Target, a copper resistance protein from Hyphomicrobiales (possibly one domain of it): MGPPSSSSAPLPPPVSSAPRTQPSGHDHAARFAAGRPGDPKKPARQIDIEMREPDGKMVFTPDRIEVRRNEQVRFRIQNHGELDHEFMLVSAAESAAHQRMMEQHPDMAHDEPNGRTLAPGKTAELLWMFDKSGTYEFTCLIPGHREAGMTGSVTVKK

Starting binder, a 65-residue minibinder: QSPLELLLERFKSNPNYADAVEFYKKHGGTRRGNYELFKALAEMGFSPQEAVFLMILMKRLYKRQ

In silico complex, binder last:
């Protein structure tokens, strides 16, 4: 049978079956330099990251990791410090933009797919697919914290 | 004297010390309060590392929940 021609006039689209396409106000089509959110149904390499505050410094341990392009990683992040910290997967350009936003709007909640905010003593997981080779950061963008040392690097090998 | 004790002494001798502590007691723990305290410590002449460490010390000394 041919395409629908003018049936739009007499009948609206049938909506009597399940309206299962209820609005996902959660459009996750956002683009990130470091890759994209992972698929929980696929295997992932676990990488443990600790946040610590030794002697006036703030550090991730480890602060350098290597992954392969198209590798899925489950970061397990633990805040062993006394202050809130972020783990944000970003390029340098995204980092600068995010830091500027936080300086202008410090009390806005930033619930981003590419990062986690952890209160002291908390653990969080971030599942990420590194589908673009390059060098990226994981960093805390709470003002002052990157300057105190709270940054690390991800190298995504070809 | 340890570098940490010297830092604390510098902080306690600053003319704005009492105001910074009072601000922490009133507003510490929120994202805005912590940001404003960090800025105030920078204006008092502390580096980012020193300011963050002082914020940790104030949390320990004046215990916020």
């Amino acid at each position: 049978m041919g395409p629908p021609s003018s049936s739009s006039a007499p009948l609206p689209p049938p909506v009597s079956s399940a309206p299962r396409t209820q609005p996902s106000g959660h459009d996750h089509a956002a683009r990130f330099a470091a890759g994209r959110p992972g698929d929980p149904k696929k295997p992932a390499r676990q990488i443990d990251i600790e946040m610590r505050e030794p002697d006036g410094k703030m550090v991730f341990t480890p602060d350098r990791i290597e992954v392969r392009r198209n590798e899925q990683v489950r970061f397990r992040i633990q805040n062993h410090g006394e202050l809130d910290h972020e783990f944000m997967l970003v390029s340098a350009a995204e980092s600068a933009a995010h830091q500027r936003m936080m300086e202008q709007h410090p009390d806005m909640a930033h619930d981003e797919p590419n990062g986690r905010t952890l209160a002291p003593g908390k653990t969080a997981e971030l599942l990420w697919m590194f589908d673009k080779s390059g060098t990226y950061e994981f960093t805390c963008l709470i003002p002052g914290h990157r300057e105190a040392g709270m940054t690390g690097s991800v190298t995504v090998k070809k | 004297q340890s570098p940490l004790e010297l830092l604390l002494e510098r902080f306690k001798s600053n003319p704005n010390y009492a105001d910074a502590v009072e601000f922490y007691k009133k507003h510490g723990g929120t994202r805005r309060g912590n940001y404003e305290l960090f800025k105030a410590l920078a204006e008092m002449g502390f580096s980012p590392q020193e300011a963050v460490f002082l914020m940790i010390l104030m949390k320990r000394l004046y215990k916020r929940q």

The site combines loops with short helical stretches. Initially, the binder's helix 3 lies against the target around Pro106 and Pro143, while helix 4 reaches Met58, Leu83, His145 and nearby acidic residues. All structures and binding effects here are computed, not measured. Each round makes replacements in the running best binder, which changes only when a variant improves on it.

Q: Could Arg31 to Gln tighten the binder's predicted hold?

A: No, the hold stays similar. Arg31, in helix 3, forms a salt bridge with target Glu86 and a hydrogen bond to the Pro106 backbone. Neutral glutamine simply rests against Pro106, so those bonds seem dispensable here.

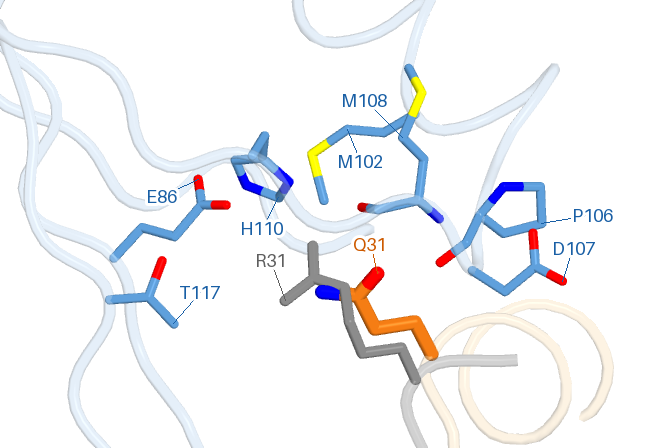
Arg31 to Gln near target Glu86 and Pro106, with the old side chain gray, the new one orange and target residues blue. These views use one predicted model apiece and draw its polar contacts as dashes; some don't hold up in repeat predictions, and the text doesn't count them.

Q: Do Pro48 to Ile and Gln49 to Pro together weaken the modelled interaction?

A: No, it is essentially unaffected. In helix 4, Ile48 keeps proline's contact with target Glu147 and adds Ala148. Pro49 settles against Gly56, which glutamine only brushed. The pair brings no net benefit.

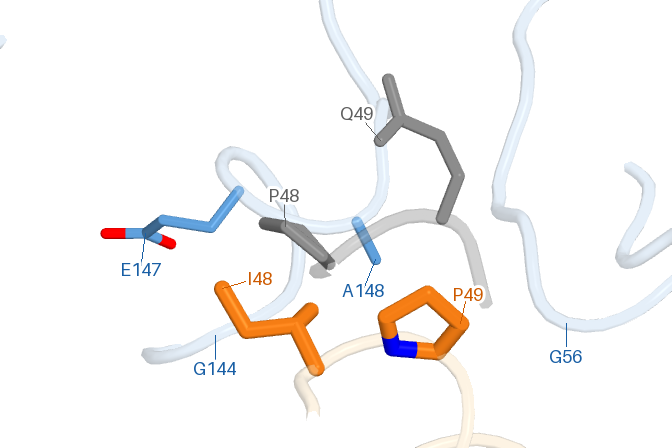
Pro48 to Ile and Gln49 to Pro beside target Gly56, Glu147 and Ala148.

Q: Does the Phe38 to Leu variant outperform the running best in predicted binding?

A: No, they perform alike. The helix 3 ring covers target Pro143 and Gly144. Smaller leucine keeps only Pro143, apparently enough nonpolar contact.

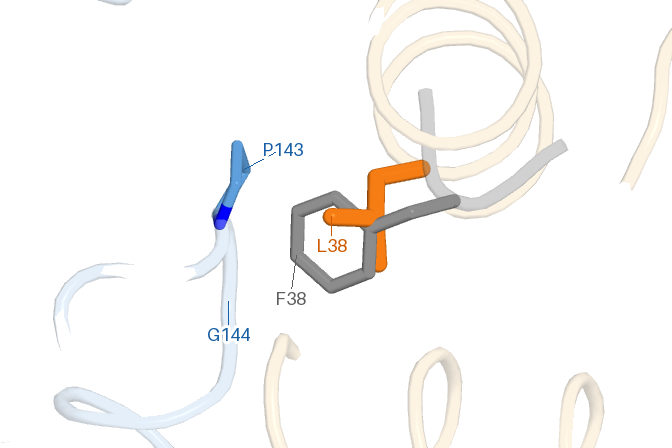
Phe38 to Leu beside target Pro143 and Gly144.

Q: Could Arg31 to Asp with Lys59 to Gly give a tighter computed hold?

A: No, a looser one, and the binder cannot be placed reliably. Arg31 had bonded to target Glu86 and Pro106, and Lys59 to the Glu82 backbone. Aspartate may be repelled by the acidic surface, and glycine may loosen helix 4, but their effects cannot be separated.

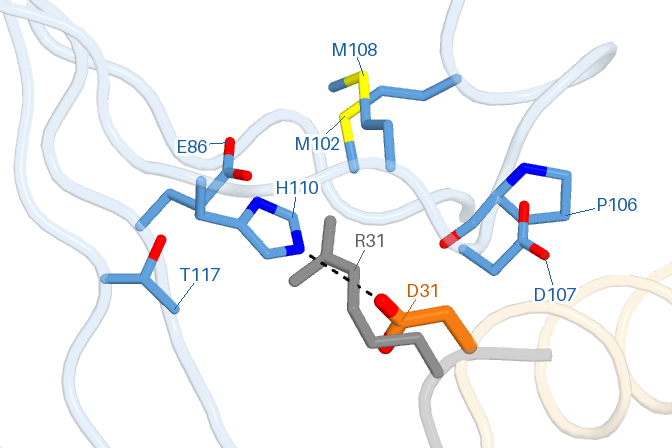
Arg31 to Asp near target Glu86, Pro106 and Asp107.

Q: Is Tyr35 to Trp expected to weaken the interaction?

A: No, it changes little. Both helix 3 rings lie against target Glu103, Pro106 and Pro143. Tryptophan loses the hydrogen bond to the Glu103 backbone, suggesting that aromatic coverage matters more.

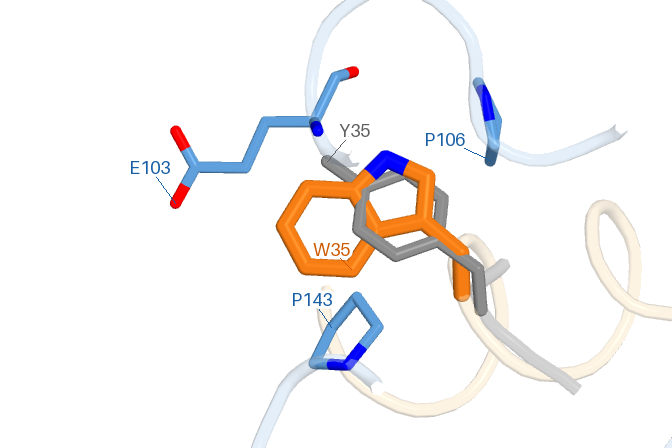
Tyr35 to Trp among target Glu103, Pro106 and Pro143.

Q: Does the Ile56 to Val variant beat the running best at modelled binding?

A: No, they are comparable. Shorter valine in helix 4 gives up target Glu53 but keeps Leu83, probably the more useful partner for a hydrophobic residue.

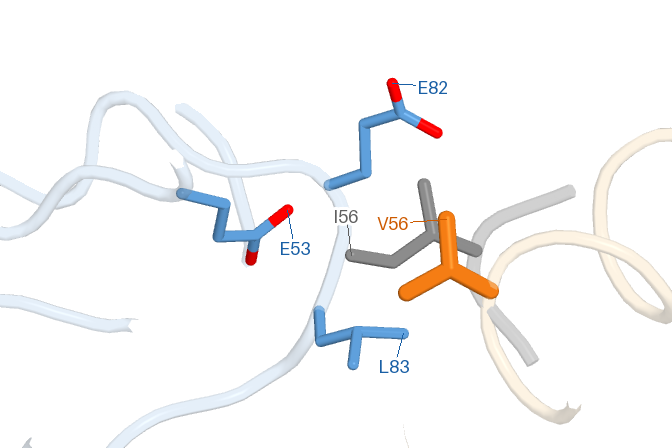
Ile56 to Val near target Glu53, Glu82 and Leu83.

Q: Could Arg32 to Tyr firm up the predicted hold?

A: No, it stays similar. Arg32, in helix 3, leans on target Pro106 and pairs its charge with Asp107. Tyrosine only grazes them, so this salt bridge appears optional.

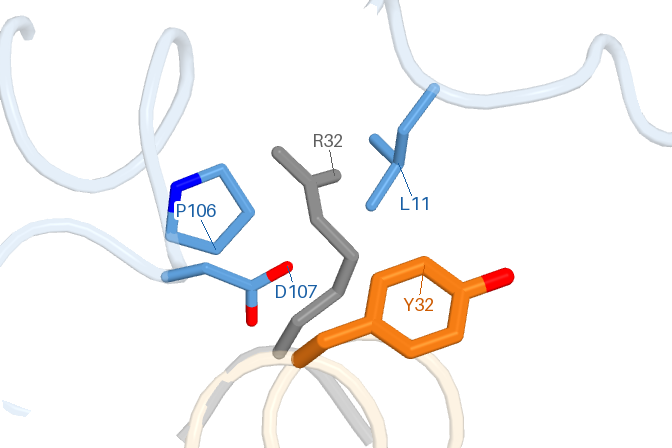
Arg32 to Tyr near target Pro106 and Asp107, with the old binder overlaid on the new pose.

Q: Do His27 to Tyr, Ala42 to Gly and Phe53 to Asn weaken the computed interaction?

A: No, it tightens, and all three carry forward. Binder positions 27 (helix 2) and 42 (helix 3) make no lasting target contact, before or after. In helix 4, Phe53 lay against target Asp55 and Gly56, whereas Asn53 touches Gly56 and hydrogen-bonds to its backbone. An amide may suit this polar loop, but no single replacement can claim the gain.

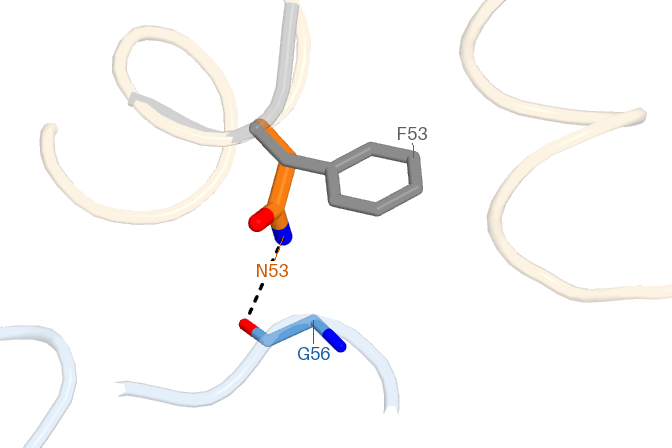
Phe53 to Asn beside target Gly56, with the old binder overlaid on the new pose.

Q: Does Gln49 to Pro, on its own, outperform the new running best in predicted binding?

A: Yes, and it is kept. Gln49 had been hydrogen-bonding to the target's Gly56 backbone and touching Ala148. Proline sits against Glu147 and Ala148, the pose shifts, and binder Arg32 loses contact with Asp107. Proline often suits a helix's first turn and may steady helix 4. Its earlier neutral showing came in a different background, alongside Ile48.

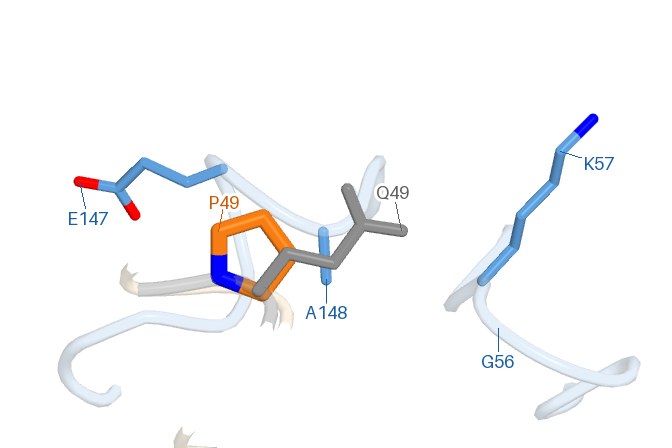
Gln49 to Pro near target Gly56, Glu147 and Ala148.

Q: Could Thr30 to Ser strengthen the modelled hold?

A: No, it is much the same. Neither loop residue steadily touches the target. Neighbouring Arg31 gains a hydrogen bond to the target's Met108 backbone, without evident benefit.

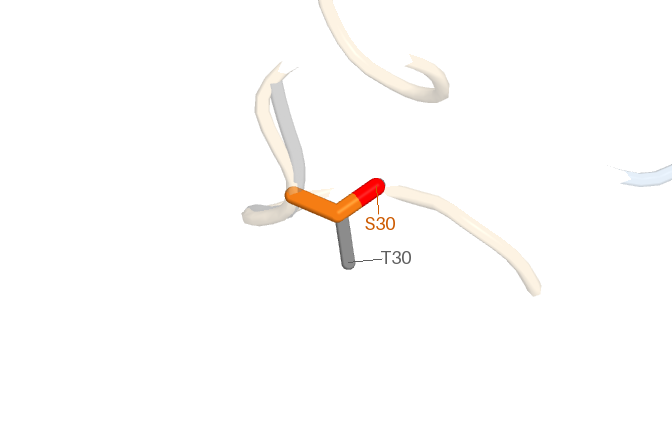
Thr30 to Ser, with the old binder overlaid on the new pose and no target residue close enough to draw.

Q: Does Arg32 to Ser weaken the predicted interaction?

A: Yes, it does. Arginine rested on target Pro106, while serine hydrogen-bonds to Asp107 through both backbone and side chain. A bulky residue may serve better here, but tyrosine was tolerated earlier with little contact, so the contacts do not fully explain the loss.

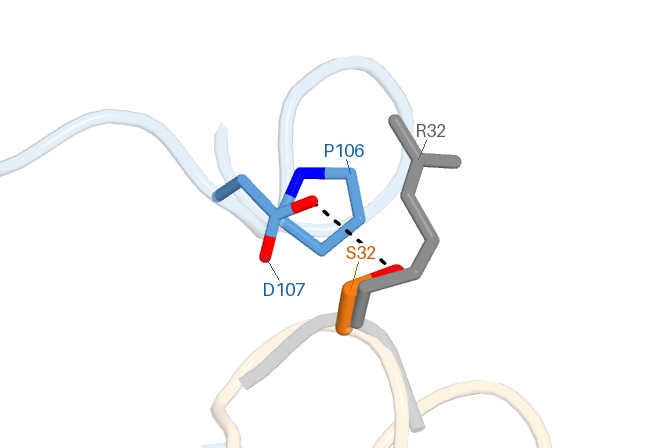
Arg32 to Ser beside target Pro106 and Asp107.

Q: Does combining Arg32 to Ser, Tyr35 to Ala and Phe38 to Met surpass the running best in computed binding?

A: No, it falls far short. Ser32 again bonds to target Asp107, but Ala35 leaves Glu103 and only skims Pro106 and Pro143, and Met38 scarcely reaches Pro143 and Gly144. The pose shifts, with binder Val52 losing target His145 and Arg31 regaining Glu86. The drop exceeds that from Ser32 alone, probably because stripping both rings uncovers the target's prolines.

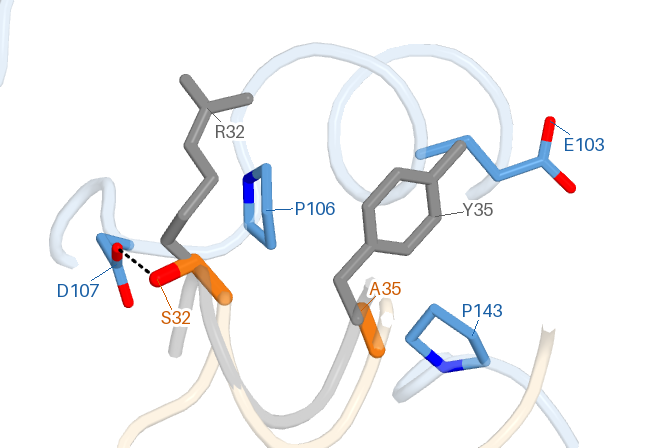
Arg32 to Ser and Tyr35 to Ala near target Glu103, Pro106, Asp107 and Pro143.

Q: Could Leu4 to Arg give a tighter predicted hold?

A: Yes, and it joins the running best. Leucine in helix 1 only brushed target Gly56. Arginine lies along Asp55, forms a salt bridge with it and hydrogen-bonds to the Glu53 backbone. Its length and positive charge appear well matched to this acidic loop.

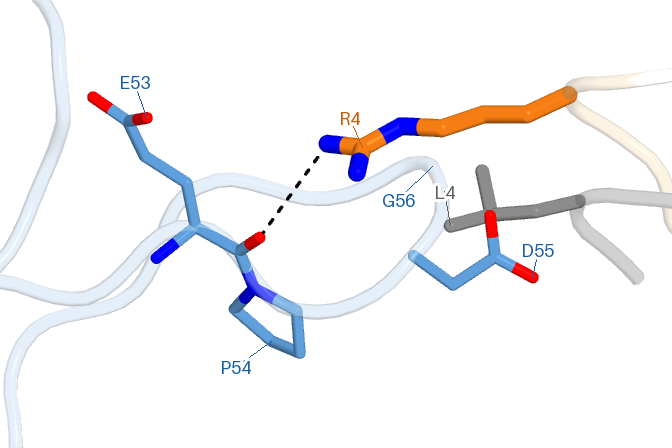
Leu4 to Arg beside target Glu53, Pro54, Asp55 and Gly56.

Q: Does reverting Pro49 to Gln weaken the modelled interaction?

A: Yes, it weakens it. Glutamine keeps target Ala148 but trades Glu147 for a hydrogen bond to the Gly56 backbone, to which binder Asn53 also bonds anew. Meanwhile Arg4 loses its contact and salt bridge with Asp55. Proline may therefore help position the wider interface.

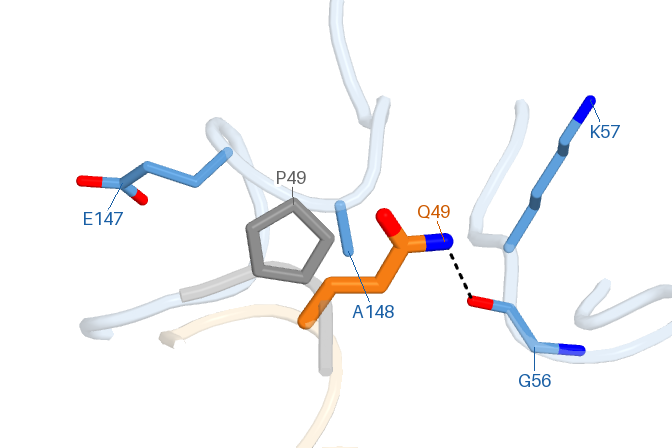
Pro49 to Gln near target Gly56, Glu147 and Ala148.

Q: Does Arg31 to Gln now outperform the running best in predicted binding?

A: No, it underperforms. Arg31 now lies against target Asp107 and Ala109, while glutamine merely skims Pro106 through Ala109. Binder Arg4 also loses its salt bridge to Asp55. This replacement was neutral at first, so arginine's value seems to depend on the surrounding design.

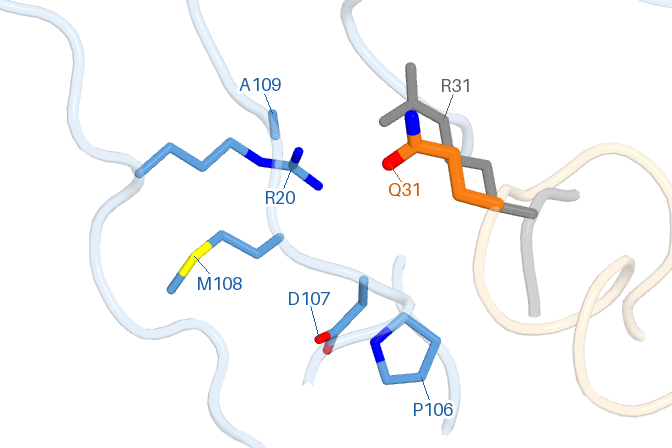
Arg31 to Gln near target Pro106, Asp107, Met108 and Ala109.

Q: Could Asp19 to Glu improve the computed hold?

A: No, it stays similar. This helix 2 replacement preserves the charge, and neither residue has a lasting target contact.

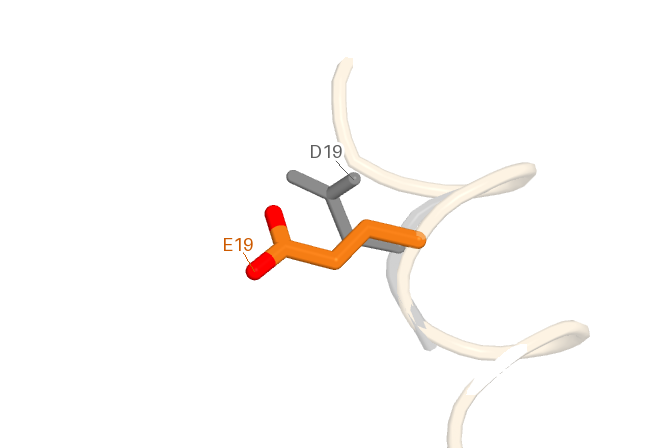
Asp19 to Glu, with no target residue close enough to draw.

Q: Is Phe23 to Tyr predicted to weaken the interaction?

A: Yes, it is. Phenylalanine in helix 2 has no steady target partner, while tyrosine meets target Leu11, outside the main site. That added contact does not explain the decline.

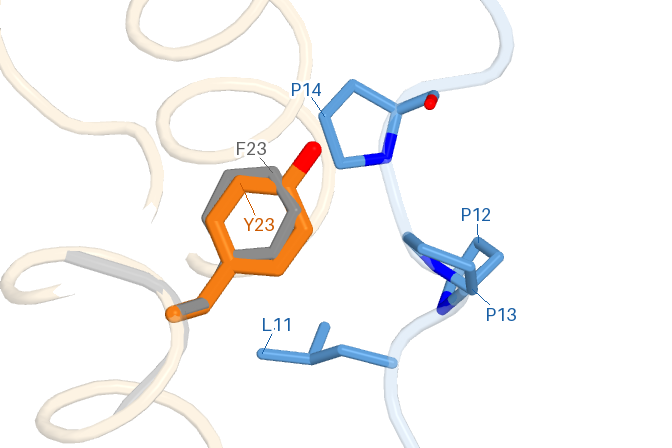
Phe23 to Tyr near target Leu11 through Pro14, with the old binder overlaid on the new pose.

Q: Does Asp19 to Glu with Phe38 to Tyr outperform the running best in modelled binding?

A: Yes, and both are kept. Glu19 remains out of steady contact, and Tyr38 covers target Pro143 and Gly144 as phenylalanine did. Glu19 alone was neutral, which points to tyrosine or the combination, though the contacts reveal no role for the added hydroxyl.

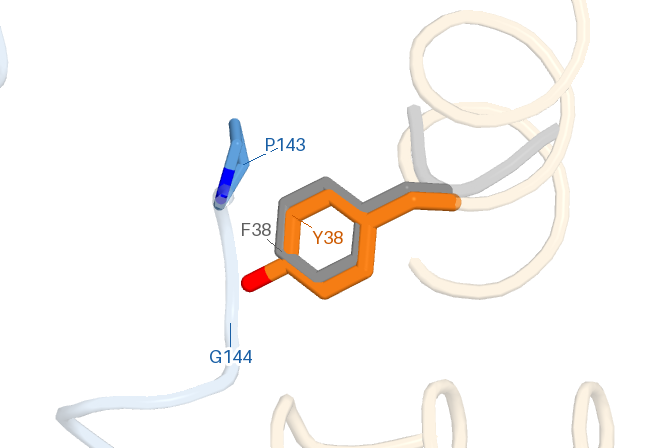
Phe38 to Tyr beside target Pro143 and Gly144.

That variant is the overall best, with a confidently modelled interface and far better predicted binding than the start. It carries Leu4 to Arg, Asp19 to Glu, His27 to Tyr, Phe38 to Tyr, Ala42 to Gly, Gln49 to Pro and Phe53 to Asn.

Final binder: QSPRELLLERFKSNPNYAEAVEFYKKYGGTRRGNYELYKALGEMGFSPPEAVNLMILMKRLYKRQ

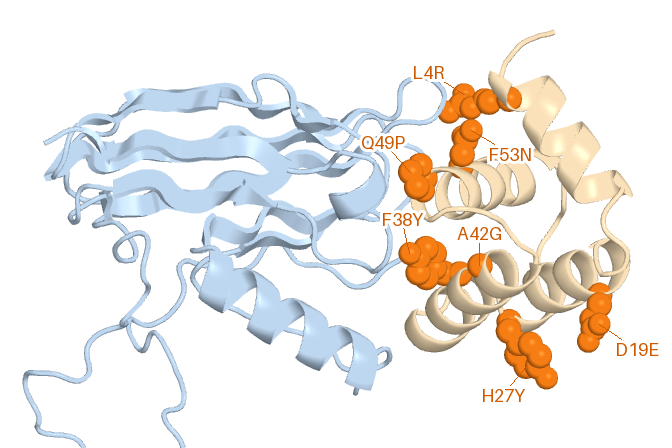
The final complex, with the target pale blue, the binder pale orange and side chains that differ from the start as orange spheres.

For this target, the predictions favor nonpolar coverage bordered by long, positive side chains. Binder position 35 suits an aromatic ring over target Pro106 and Pro143, and position 38 a tyrosine over Pro143 and Gly144. Along helix 4, they favor proline at 49 beside target Ala148, with hydrophobic Val52 against Met58 and His145 and Ile56 or valine against Leu83. Arginine is favored at 4, facing target Asp55, and at 31 and 32 near Asp107, while binder Lys59 and Arg60 meet target Glu82.

The predictions discourage serine at 32, tyrosine at 23, removing both rings at 35 and 38, and pairing Asp31 with Gly59. In the developed interface, they also disfavor glutamine at 31 or 49. Extra hydrogen bonds alone are no guide, since several variants gain them while predicted binding falls.